A nanobody against a Bacillales JAB domain-containing protein

The starting design was a nanobody of 119 residues, set against a JAB domain-containing protein from Bacillales. All structures and binding changes described here were predicted by computation, and none was observed in an experiment. Residues are numbered sequentially along each chain, not by an antibody scheme.

Target sequence: MVQEVEARYVIRCPEDAAKTAARFIGDDDREVFFVMCLNTKNEVVAVHRCHVGALNMSVVHPREVFKVAILNNAASIIVAHQYPSGNVTPSREDVEITQRLAETGKIIGIEVLDHVIINYKAEYTSLRERGVFLE

Starting nanobody: EVQLVESGGGLVQPGGSLRLSCAASGFTFSDYSMSWVRQAPGKGLEWVSYINDNGGRTNYADSVKGRFTISRDNSKNTLYLQMNSLRAEDTASYYCARVPTYSGGPAVWGQGTLVTVSS

This is the structural model for those sequences.
Amino acid sequence: MVQEVEARYVIRCPEDAAKTAARFIGDDDREVFFVMCLNTKNEVVAVHRCHVGALNMSVVHPREVFKVAILNNAASIIVAHQYPSGNVTPSREDVEITQRLAETGKIIGIEVLDHVIINYKAEYTSLRERGVFLE
Amino acid sequence: EVQLVESGGGLVQPGGSLRLSCAASGFTFSDYSMSWVRQAPGKGLEWVSYINDNGGRTNYADSVKGRFTISRDNSKNTLYLQMNSLRAEDTASYYCARVPTYSGGPAVWGQGTLVTVSS
């Protein structure tokens, strides 16, 4: 269900998030969506790959994301997404799911800190940097 | 008190240029990423550009890429937006915003400065 982390990763900024996410993706070249669960010190305590199987396309539902977060007692989460193309440009769907996750997190009390779209070169787009979380 | 004060807006002809400034006070400017956001009359907010704390990373909305340049001078606590090749659709109130860190704190907004692009 979740990977136990072997080292303490502290996530303070989108660059930290992207570097950490790239390490957990490794050489996987498929579309991958995953959740990094953070404690109150912004240390990663669990990582879960939530990619939907190739049969039905990648579909991310808030219930699956927050099930992982709740089960791991996350104080907050960061979500990360890799496209096989290596393109880090967010789609309209990326923005829409991010907004939905952020709203759900406010209700549940587990803040969504960012959504980072990454590639194998650790290039990234942060939707927080793109103003998606500005109120 | 935390403040962001924009300046440099005005009336300009299509194809013209303006430079916006945002003076920051009441916080450690060099610790924060910053953004420009605009709001055209009767429209919602549109993110324009982002710059990280040391200026090494910038991002732009597709609508302004190649025409606008975000920069900062941390020694002067000032954020800039150089706007070139202005078009009528760039007409908007432009706001400076402090991007919250992952450790929290609210977004901070300036009062805006109006840019009007008209013949």

In CDR2, the nanobody's Y50, R57 and N59 gathered around the target's E129, with R57 also reaching the target's Y124. In CDR3, Y102 lay among the target's I11, R12, C13, P14, I78, L113 and R128 and hydrogen-bonded to its D114. From the framework, W47 rested against the target's R130 and G131, and W109 against its L134. Each variant was made from the best design so far, called the template, and compared with it.

The first change, P100M, replaced a CDR3 proline that grazed the target's R128 and L134. As a result, predicted affinity was lost. The variant could not be placed reliably on the target. Proline restricts the backbone, so it may have helped hold the loop in shape.

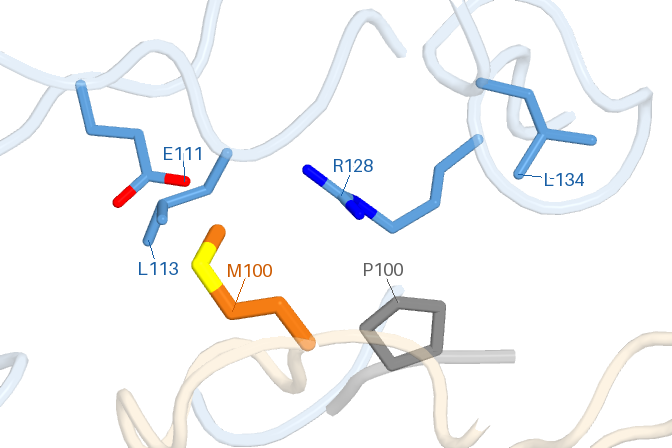
P100M near the target's E111, L113, R128 and L134, with the old side chain gray, the new one orange and target residues blue. Here and below, any dashes link polar atoms that lie close in one sampled model; the discussion ignores those that don't recur across predictions.

Y50D+N59K+Y102E replaced two hydrogen-bond partners of the target's E129, along with the tyrosine beside its D114. With these changes, the nanobody was expected to bind far less tightly, and no dependable pose emerged. Placing carboxylates near two acidic target residues could have caused repulsion, though the three changes could not be judged separately.

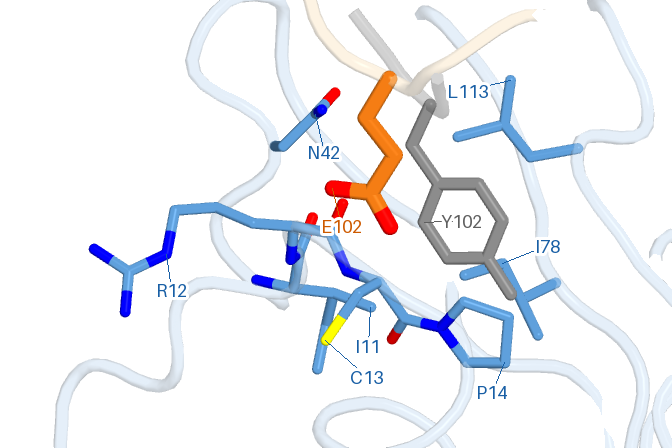
Y102E, laid onto the template's pose, with target residues including I11, P14, I78 and L113.

Y50H+R57H+Y102F altered both tyrosines again, together with the arginine that formed a salt bridge to the target's E129. Applied to the template, the set strongly disfavored binding in the model, leaving the pose uncertain. The rings at 50 and 102 stayed aromatic, but both hydroxyls and a dependable positive charge were gone, and any of these might have mattered.

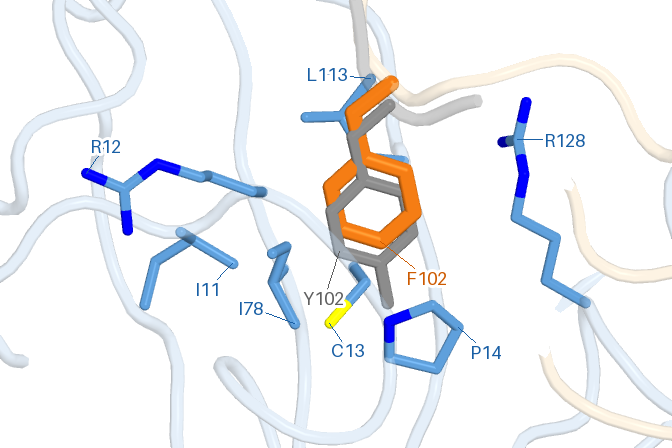
Y102F with target residues including I11, P14, I78, L113 and R128.

R57H was then tried alone. Besides its salt bridge, the arginine had lain against the target's Y124 and hydrogen-bonded to its side chain and backbone. The variant's complex was predicted to be less tight than the template's. Histidine kept contact and a hydrogen bond with Y124, but the backbone bond and salt bridge disappeared, as did the bond from the nanobody's N59 to E129. A shorter, mostly neutral side chain apparently could not serve both target residues.

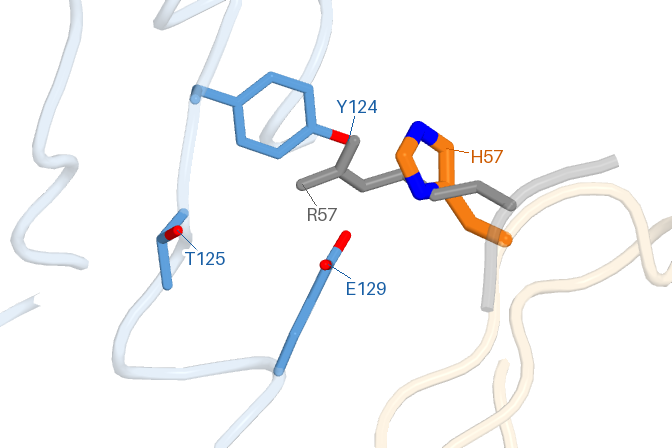
R57H with the target's Y124, T125 and E129.

R57Y put a larger ring in place of the same link between the target's Y124 and E129. It likely made the nanobody a far looser binder, and the model found no convincing arrangement. Tyrosine cannot form a salt bridge, and its rigid bulk may have fitted poorly.

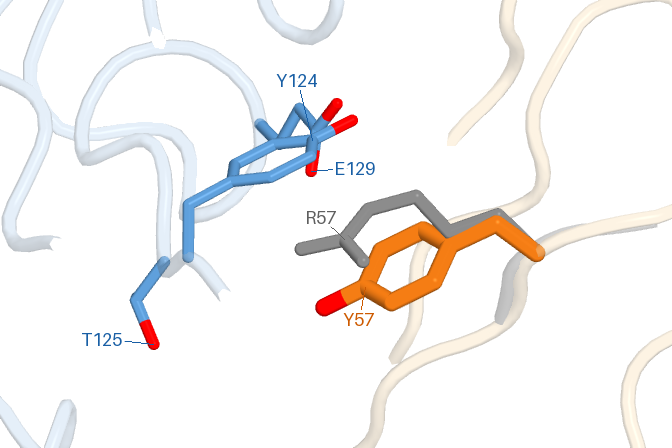
R57Y, laid onto the template's pose, with the target's Y124, T125 and E129.

S33G removed the side chain of a CDR1 serine that had no steady contact with the target. This variant was predicted to be a stronger binder, and it became the template. Glycine made no steady contact either, so any benefit was presumably indirect, perhaps through extra room or backbone freedom that let neighboring loops settle.

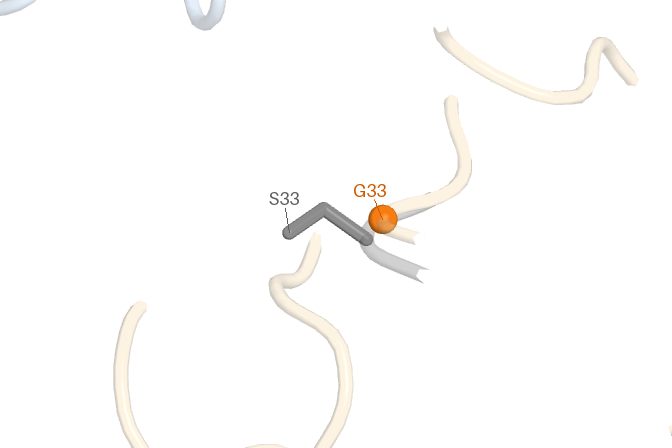
S33G, with no target residue close enough to be drawn.

Y50W+R57Q+S103D changed the tyrosine lying against the target's E129, the arginine paired with that glutamate, and a CDR3 serine that brushed the target's N42. As a result, a great deal of predicted affinity was lost, and the pose could not be established. Removal of the positive charge at 57 was a plausible cause, but the bulkier ring and added acid could also have contributed.

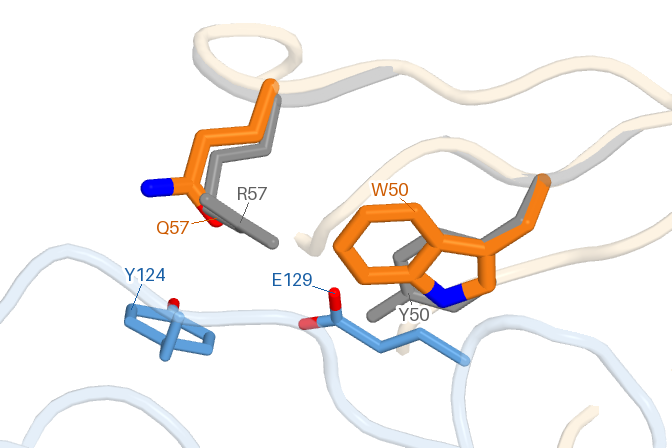
R57Q and Y50W, laid onto the template's pose, with the target's Y124 and E129.

G33S+S103L+P106Q restored the CDR1 serine and changed two CDR3 residues. Of the three old residues, only S103 touched the target, lightly, at N42. With this set, the nanobody was expected to bind less tightly. L103 settled against the target's R12 and N42, while S33 and Q106 made no steady contact. Undoing the earlier glycine change may have accounted for the loss, though the other changes could not be excluded.

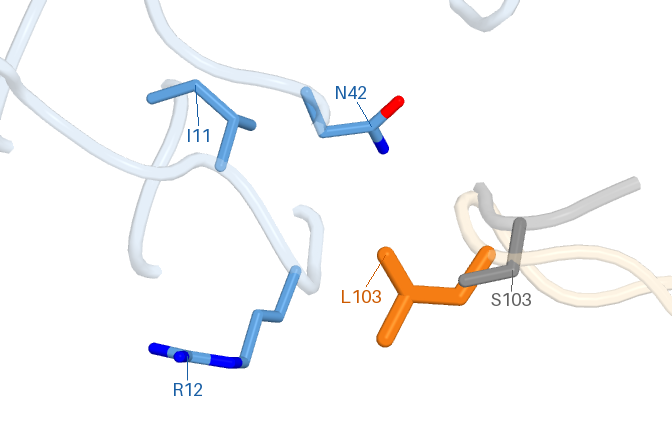
S103L with the target's I11, R12 and N42.

R57K kept a positive charge at the position that engaged the target's Y124 and E129. Applied to the template, it disfavored binding in the model. Lysine retained the salt bridge and the contact with Y124, but hydrogen-bonded to that residue's backbone instead of its side chain. Charge alone therefore seemed insufficient, and arginine's broad, flat tip probably engaged both partners better.

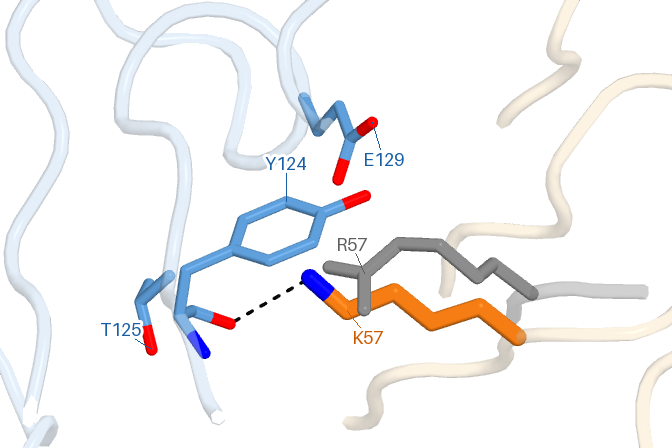
R57K with the target's Y124, T125 and E129.

N59K replaced an asparagine that, in this template, rested against the target's R130. The resulting complex was predicted to be far less tight than the template's. Yet lysine formed a salt bridge to the target's E129 and a hydrogen bond to its Y124 backbone. The nanobody's S35 and V99 also gained contact with E129, and its A107 with the target's L134. These added contacts did not explain the loss.

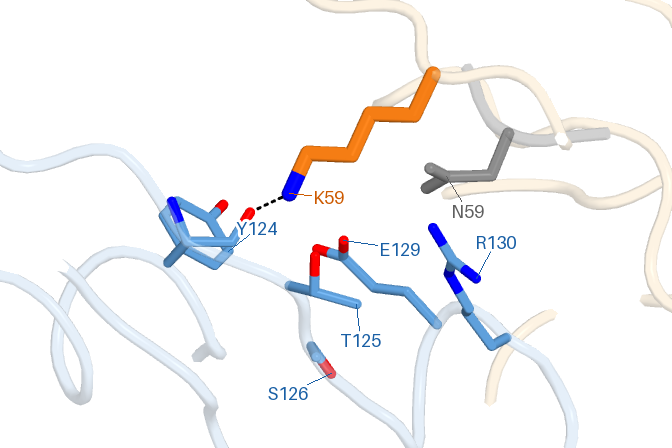
N59K with target residues including Y124, E129 and R130.

R57Y was tried again, now alongside G33, replacing the arginine that joined the target's Y124 and E129. It likely made the nanobody a much looser binder, once more without a trustworthy pose. The glycine evidently did not make up for the missing arginine.

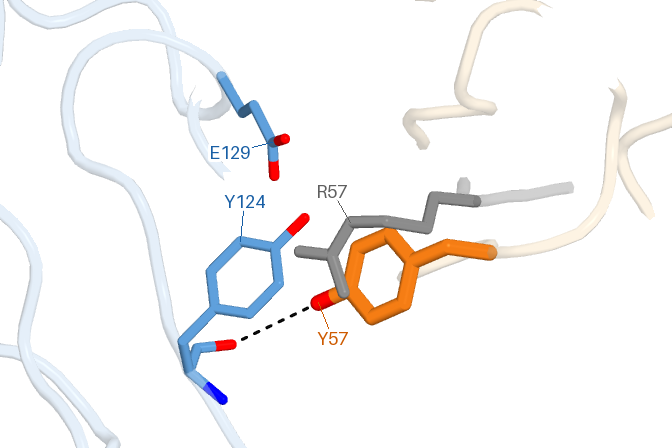
R57Y with the target's Y124 and E129.

N54S+R57Y+S103G combined that tyrosine with changes to a CDR2 asparagine lacking steady target contact and to the serine skimming the target's N42. This variant was predicted to be a far weaker binder, and its placement was unresolved. R57Y alone had done as much, so little could be learned about the other two changes.

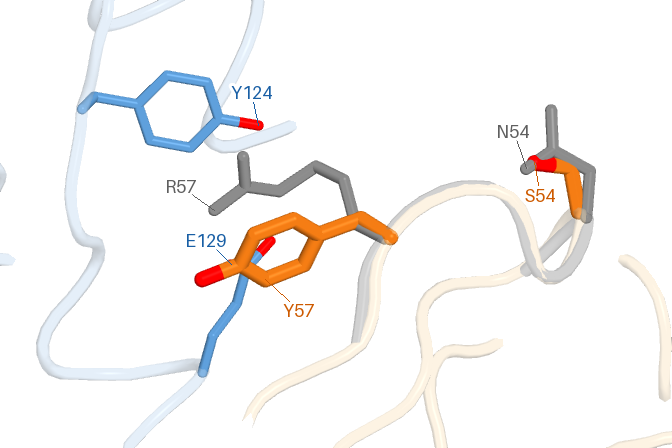
R57Y and N54S, laid onto the template's pose, with the target's Y124 and E129.

Y32F+T101S+S103L changed a CDR1 tyrosine and a CDR3 threonine, neither in steady contact with the target, and the serine at the edge of its N42. As a result, predicted affinity was gained, and all three changes passed into the template. L103 lay against the target's R12, S101 lightly met its R128, and the nanobody's R57 gained closer contact with E129. Leucine may have covered the hydrocarbon stretch of R12, but it had also appeared in a losing variant, and no change here could be credited alone.

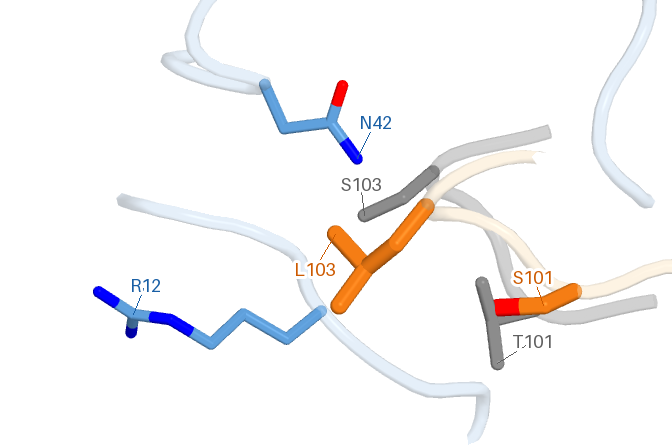
S103L and T101S with the target's R12 and N42.

N59R replaced an asparagine that now both hydrogen-bonded to the target's E129 and touched its R130. With this change, the nanobody was expected to bind about as tightly, and the template was kept. Arginine only grazed the target's Y124 and E129, while the nanobody's W109 gained a hydrogen bond to the backbone of the target's L134, perhaps in compensation. Neither basic residue tried at 59 had helped, and why lysine fared so much worse was unclear.

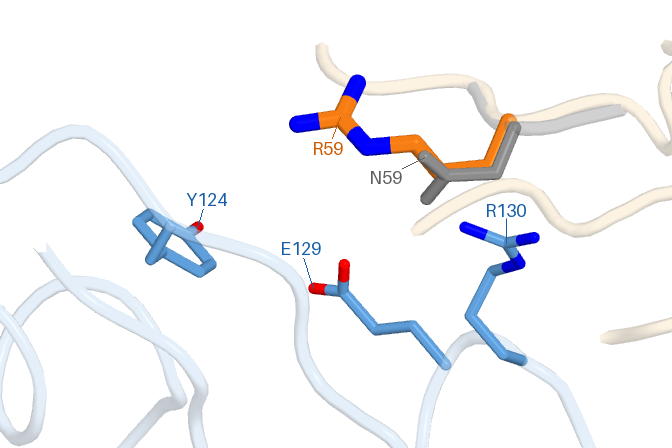
N59R with the target's Y124, E129 and R130.

Y50R put a positive charge in place of the ring lying against the target's E129. Applied to the template, it strongly disfavored binding in the model. R50 made a salt bridge to E129 and hydrogen bonds to the target's Y124, and the nanobody's W47 also reached E129, but the pose shifted. R57 lost its close fit against both residues and its bond to the Y124 backbone, and paired with the target's E15. The new arginine seemed to displace the existing one from its job.

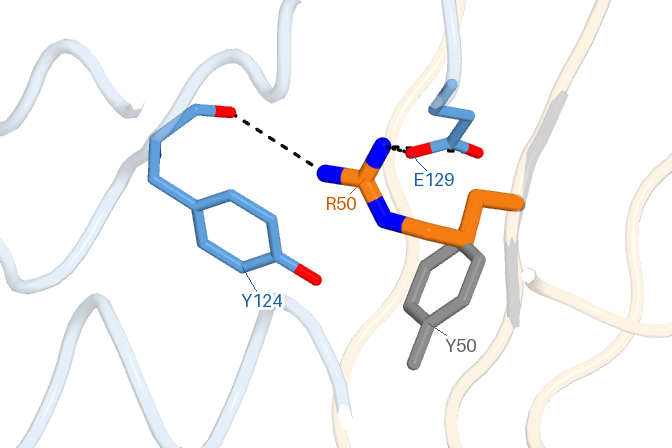
Y50R with the target's Y124 and E129, the template laid onto the variant's pose.

V99W enlarged a CDR3 valine that sat against the target's R128. The variant's complex was predicted to be far less tight than the template's. Tryptophan touched the target's R128 and G131 and hydrogen-bonded to the R128 backbone, but the nanobody's R57 lost its close fit against E129. The large ring may have wedged the surfaces apart.

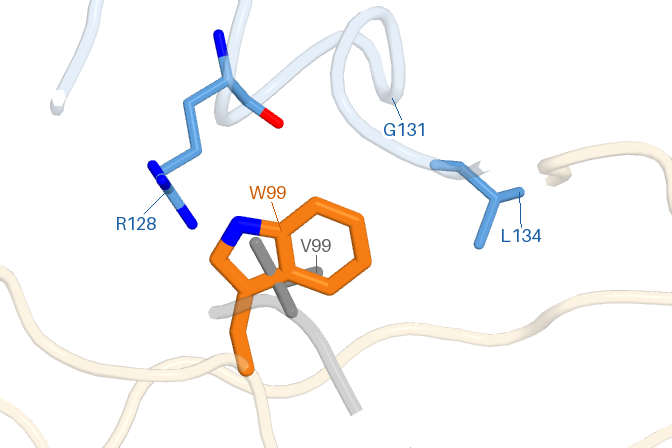
V99W with the target's R128, G131 and L134.

Y50T+S101G+Y102V shrank three side chains. Y50 had touched the target's E129 and S101 had brushed its R128, while Y102 filled the site around its P14, I78 and L113 and hydrogen-bonded to D114 and, through its backbone, to N42. The set likely made the nanobody a far looser binder, and no reliable pose was found. The smaller residues probably left too much surface uncovered, although their separate effects were unknown.

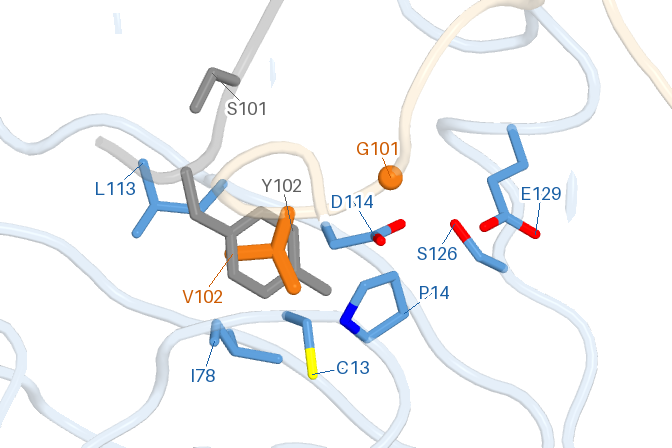
Y102V and S101G with target residues including P14, I78, L113, D114 and E129.

The best design overall carried Y32F+S33G+T101S+S103L. It was predicted to bind far more tightly than the start, with moderate confidence in the modelled interface.

Final nanobody: EVQLVESGGGLVQPGGSLRLSCAASGFTFSDFGMSWVRQAPGKGLEWVSYINDNGGRTNYADSVKGRFTISRDNSKNTLYLQMNSLRAEDTASYYCARVPSYLGGPAVWGQGTLVTVSS

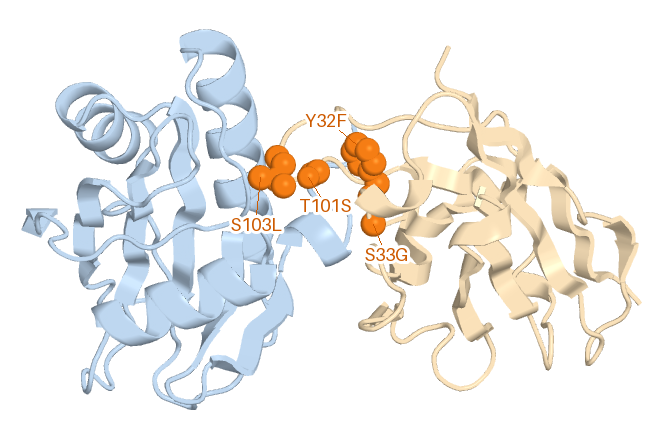
The final complex, with the target pale blue, the nanobody pale orange and the side chains that differ from the start as orange spheres.

The predictions favored keeping the central contacts and adjusting their surroundings. The clearest preference was for arginine at nanobody position 57, spanning the target's Y124 and E129, where histidine, lysine and tyrosine all fell short. Beside it, they favored tyrosine at 50 and asparagine at 59, though arginine was tolerated at 59. Y102 supplied a ring for the site around the target's P14, I78 and L113 and a hydrogen bond to its D114. Every variant that replaced it was predicted to be far worse, but it was never changed alone.

Compact V99 and P100 suited the surface at the target's R128, while the nanobody's A97, A107 and W109 gave nonpolar cover to the target's L134, and W47 to its R130 and G131. The predicted gains came from glycine at 33 and from F32, S101 and L103 as a group. The predictions argued against bulk at 99, methionine in place of the proline at 100, and crowding the target's E129 with arginine at 50 or lysine at 59, even when those residues formed new salt bridges.